# Reshaping a minibinder against a phytochrome sensor protein

The target, a phytochrome sensor protein from Pseudomonadota: MTDEAIQVADFLKAHPDFLIKNPGILAFIKLPEQSTGNVASLHERQVQTMREKVKSLEHRVVEMTHAAVENQAIIDNLQSITRTLLTVKNSADLPTVLVDAIKKKFVVPMVRLQLWSEDNSAASNSDKTLIDGMKSLYCGFSENAPTLSVFQGEEVAPRSVVLIPLRIGASPVTFGCLGFGSPDKDRFSPTLETDFLNTLAETACAALSRLQNTQS

The starting minibinder, 65 residues long: GPTAEELIEQFREALEGGNISAISVEQPKELLRLLREADEETKQEAIDVLEEVYERMKRMGFRRR

Computed backbone of the complex, before any changes:
């Protein structure tokens, strides 16, 4: 053996995965057919591993494509709700139009709206203070929610909820609360990504702020 | 068009910035096409990032259970 051959052998012993990680080198290596199964088995396992990776990539792409189609449908529904709200001529109709649109487009079992200015509001001053203290929407289990006053009167207690503090712009004071509720604990679980909920919350705040600006 | 590495980075930026909802139907398909010629390391990076993106997309707030 030459000194170069010894160095190559020592390198390969020190890096047992080198040939696996460098498959282009394997194309130039000729192996005897009477080799023990280890080397032929390595080549077969490399081919099988690559085939499995390609199949896994294809499966992931199909899954993501389906998820992206579903996300586009949600975006389309948010845009439809926005267009509907923009066409409302009498701002007094906005609460009903918004609640009905959310229920129908997103199949939400319980959608409730409390506006602090309404005489029949069930919210106590302590409930309003709790909503005022929210920095962002709440999405999670009902038992951990700041308050459930928005859902008073529902036949079934929600097990998971979204609570949206309604504000004009950056105001620290809310003018109401919009609530989504479900008897299914997993519908509004605390692990949900809230991208679409935040967009809907912003749209709802903007639309309902028209009620706060009217003097008629 | 974009390289495989550029698309992987776009997906990572979406993960970091919370902009998962902006991922189009076409981006994963284009990545798969580009990966057929990519090396093993790039394929593995793509698998890892696509799995994480998919798991977060499944958790979007209006999906029915």

The site had two parts. The binder's second and third helices lay along a target helix, roughly M50 to N71, while its tail reached a hydrophobic pocket around target F196, beside the acidic E193 and D195. Every structure and outcome here was computed, and none was measured.

## 1. L35->F, R36->H, E40->I

Binder L35 rested on target L57, R36 grazed E58, and E40 met M50 and salt-bridged K53. Set against the starting design, this candidate was an equivalent predicted binder and was not kept. F35 added target V54, while I40 gave up the salt bridge, so gains and losses may have cancelled.

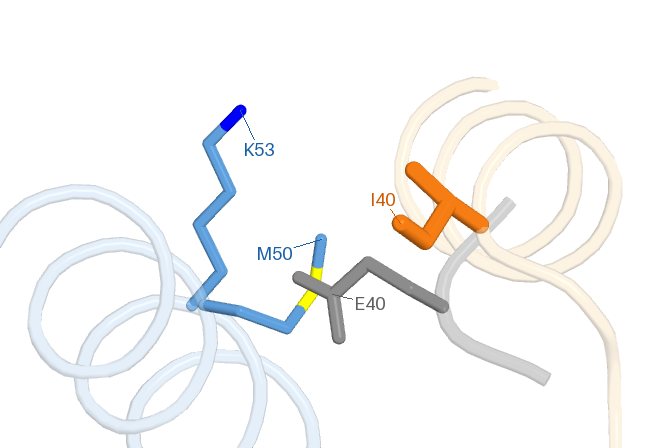
E40->I beside target M50 and K53, with the old side chain gray, the new one orange and target residues blue. The close-ups each come from a single predicted structure, whose polar contacts are dashed; a bond that most other predictions lack is treated as absent in the text.

## 2. F62->K

In the binder's tail, F62 nestled among target I74, F106, F180, F196, L197 and L200. In the model, lysine left the binder far worse at binding. No reliable pose emerged, probably because a charged chain could not replace a ring in so oily a pocket.

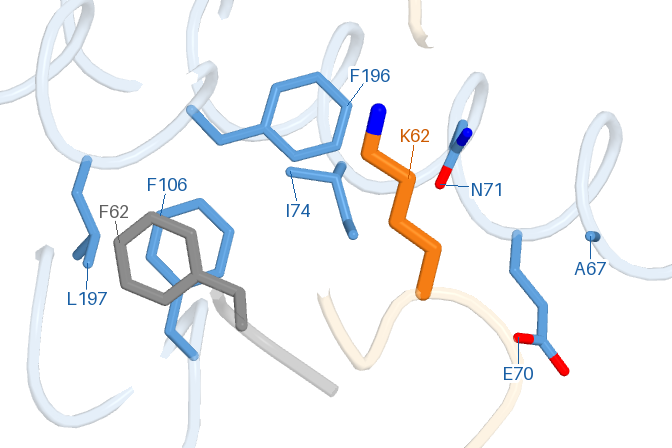
F62->K laid onto the earlier pose, near target I74, F106, F196 and L197.

## 3. R56->E, F62->T, R63->Y, R65->A

Binder R56 and R63 salt-bridged target E193 and E70, F62 filled the pocket, and R65 had no steady partner. Swapping in all four gave a far weaker predicted binder, with no trustworthy pose. Losing F62 may have sufficed, though two favorable charges also went.

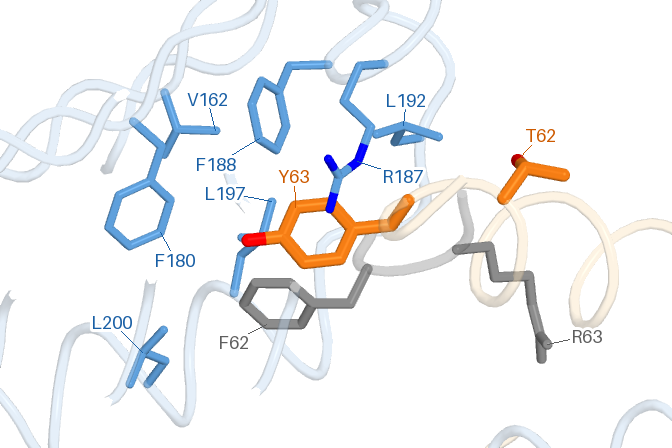
F62->T and R63->Y laid onto the earlier pose, near target F180, L197 and L200.

## 4. P28->T

P28, in the binder's second helix, leaned on target V61 and M64. The threonine candidate was predicted to bind about as well and was set aside. T28 kept only M64, suggesting that proline itself was not essential.

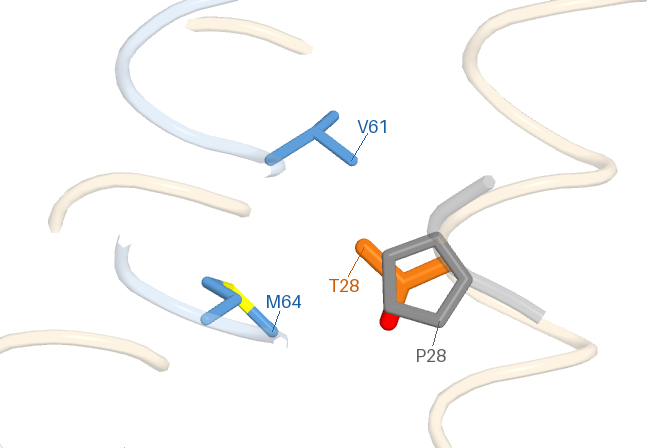
P28->T beside target V61 and M64.

## 5. K29->R

Next door, binder K29 only brushed target V61 and T65. Arginine left modelled binding no better or worse, and was not kept. It brushed the same pair, as one might expect of a conservative substitution at the rim.

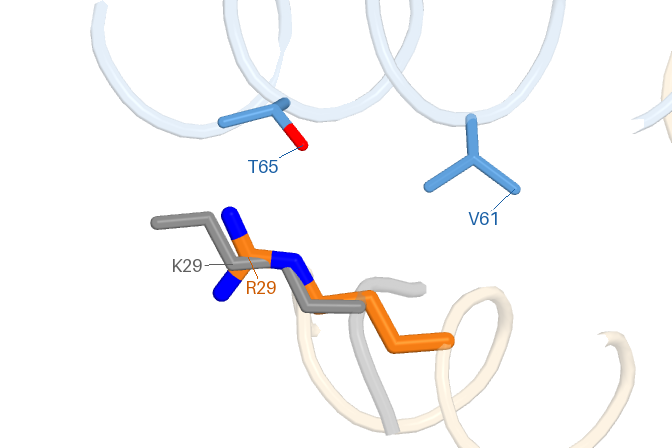
K29->R beside target V61 and T65.

## 6. Q44->D

Q44, in the binder's third helix, hydrogen-bonded to target K53. Swapping in aspartate gave a stronger predicted binder, which became the working design. D44 formed a salt bridge with K53, and pairing opposite charges likely explained the gain.

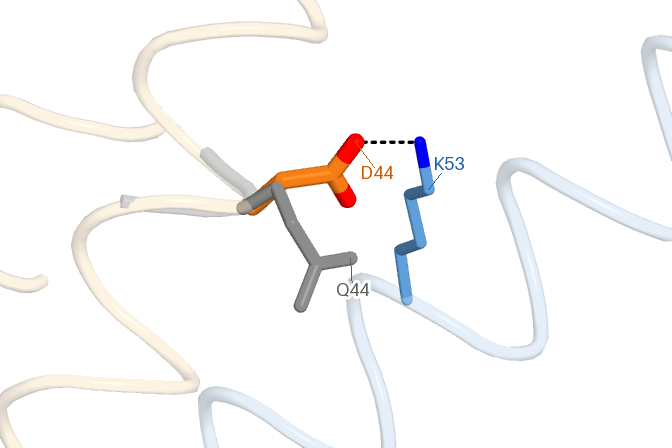
Q44->D beside target K53.

## 7. I20->V, V25->A, E40->P

The backbone of binder I20 hydrogen-bonded to target D195, V25 lay on A68 and V69, and E40 salt-bridged K53. This candidate was a stronger predicted binder and became the working design.

V20 now only grazed target D195, A25 touched T65, and P40 sat on M50. These contacts did not explain the gain. Proline may have suited the start of the third helix, but no substitution was tested alone.

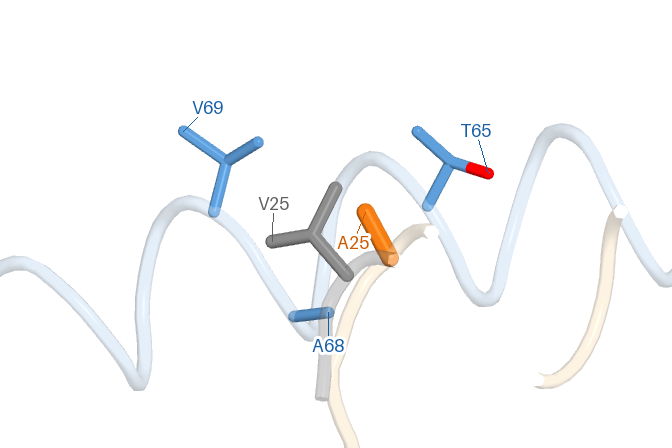
V25->A near target T65, A68 and V69.

## 8. M60->R

Binder M60, just past the third helix, lay against target E193, D195 and F196. In the model, arginine left the binder worse at binding. R60 reached target N71 and I74 and kept F196, but formed no salt bridge with either acid. The position apparently preferred a nonpolar side chain.

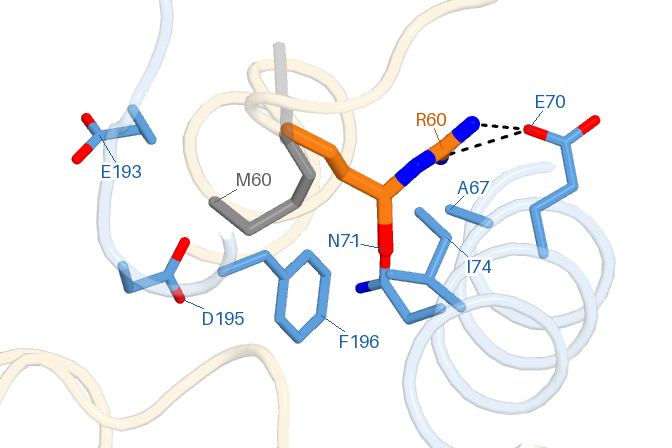
M60->R among target N71, I74, E193, D195 and F196.

## 9. S21->G, A25->V, M60->L

Binder S21 hydrogen-bonded to target D195 and touched F196, A25 met T65, and M60 lay as before. The three substitutions gave an equally good predicted binder and were not kept. G21 held target D195 through its backbone, V25 regained A68 and V69, and L60 retained methionine's partners, consistent with a nonpolar preference there.

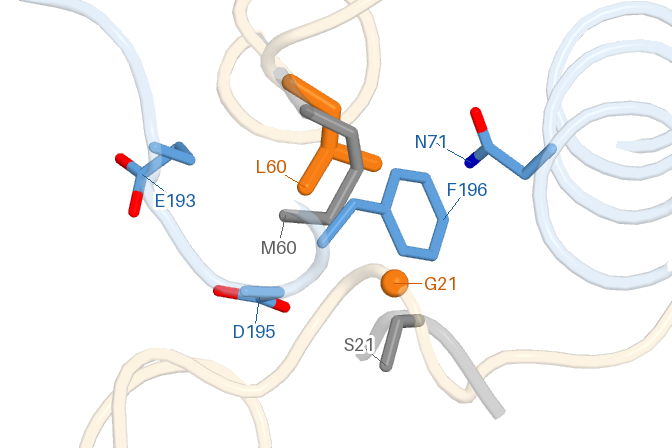
M60->L and S21->G near target E193, D195 and F196.

## 10. P28->A, K43->Y, D44->N

Binder P28 rested on target V61 and M64, K43 lay along K53, V54 and L57, and D44 paired with K53. Against the working design, this was a far weaker predicted binder. A28 scarcely reached target M64, Y43 met G24 instead, and N44 had no steady partner. The grip on the target helix seemed to loosen, though the blame could not be apportioned.

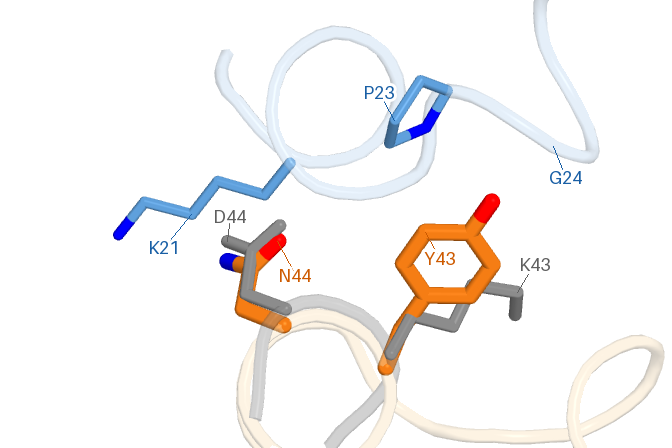
K43->Y and D44->N near target K21, P23 and G24, with the old binder laid onto the new pose.

## 11. L32->K

L32, in the binder's second helix, covered target L57, E58 and V61. Lysine left the binder worse at binding in the model. K32 kept E58 and V61 but lost L57 and made no salt bridge, so reduced hydrophobic packing was the likely cost in this setting.

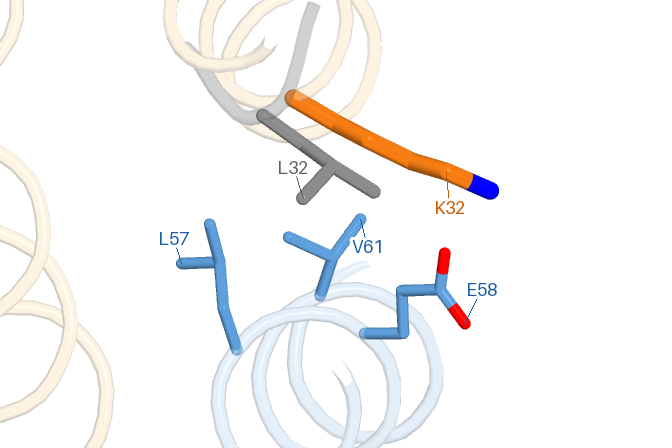
L32->K beside target L57, E58 and V61.

## 12. N19->K, L32->K, E51->K, M60->L

Binder N19 grazed target D195, L32 covered L57, E58 and V61, E51 salt-bridged R60, and M60 met E193, D195 and F196. Swapping in all four gave a stronger predicted binder, which became the working design.

K19 and L60 kept their predecessors' contacts, K32 again lost target L57, and K51 put a like charge beside target R60. Elsewhere, binder F11 and I23 reached target M64, and S21 added a backbone hydrogen bond to D195. Those shifts may have helped, but no single substitution could take credit, and L32->K alone had been unfavorable.

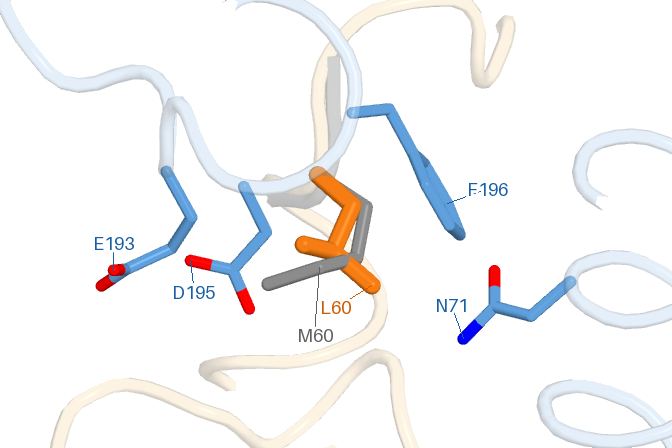
M60->L near target N71, E193, D195 and F196.

## 13. S21->N, A46->L, Y54->H, R64->N

Binder S21 hydrogen-bonded twice to target D195, Y54 lay on E63 and A67, and A46 and R64 skimmed L57 and E70, respectively. This candidate was a far weaker predicted binder. N21 kept only target F196, H54 shifted toward R60 and M64, and L46 and N64 contributed little. Losing the D195 bonds was one plausible cause among several.

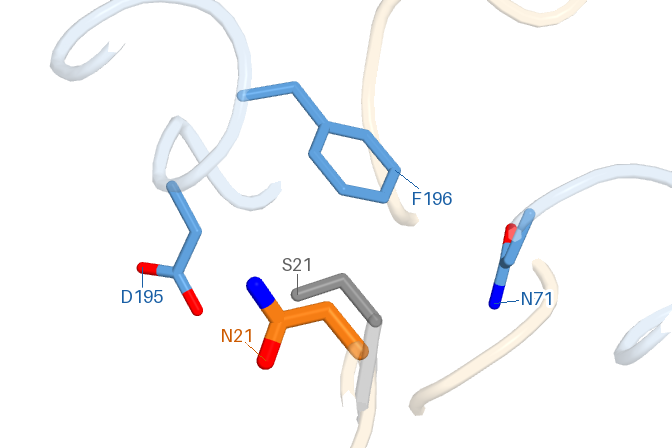
S21->N near target N71, D195 and F196.

## 14. G18->T, M57->F, F62->N, R64->T

Binder M57 sat on target A67 and A68, F62 filled the pocket, and G18 and R64 grazed D195 and E70. In the model, these substitutions left the binder far worse at binding, with no dependable pose. As in candidates 2 and 3, a polar residue had replaced F62, making it the leading suspect.

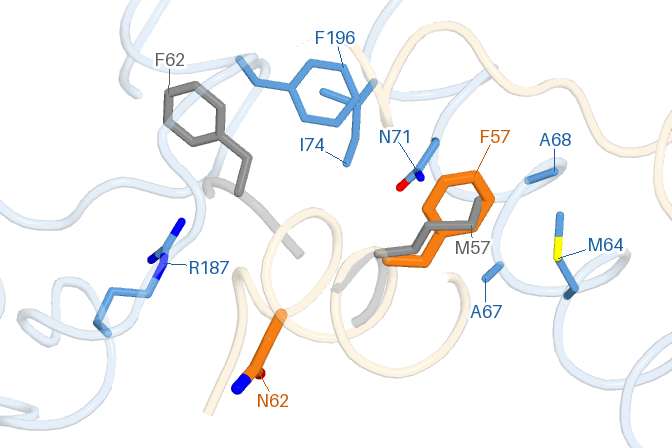
F62->N and M57->F laid onto the earlier pose, near target A67, A68, I74 and F196.

## 15. V20->I

Binder V20 hydrogen-bonded to target D195 through its backbone. Restoring isoleucine gave an equally good predicted binder, so valine stayed. I20 made the same bond, which probably depended little on the side chain.

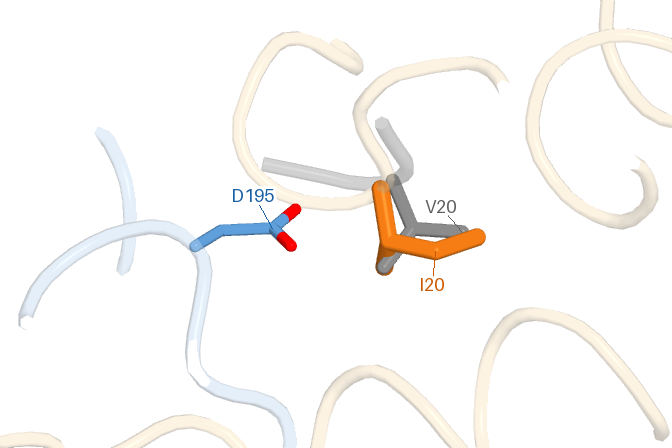
V20->I beside target D195.

## What this target wants

The best design was candidate 12, which also carried the substitutions from candidates 6 and 7 and was predicted to bind far better than the start.

Its sequence: GPTAEELIEQFREALEGGKVSAISAEQPKELKRLLREADPETKDEAIDVLKEVYERMKRLGFRRR

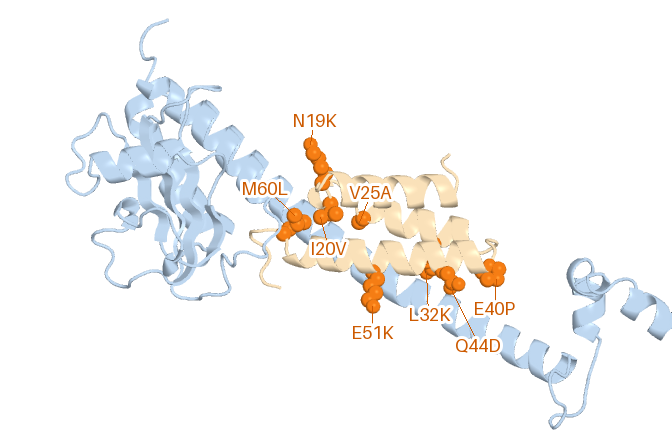
The final complex, with the target pale blue, the binder pale orange and side chains differing from the start as orange spheres.

Above all, the predictions favored phenylalanine at binder position 62, in the target's hydrophobic pocket, though only polar or charged alternatives were tried. They favored methionine or leucine at 60 and aspartate at 44, facing target K53.

The favored design also held target D195 through the loop at 20 and 21, paired R56 and R59 with target E193, and paired R63 with target E70. Its I47, L50, V53, Y54 and M57 lined the target helix, although none of these was varied alone. Positions 28 and 29 tolerated threonine and arginine, respectively.

The predictions argued against polar residues at 62, arginine at 60, and lysine at 32 as a lone change.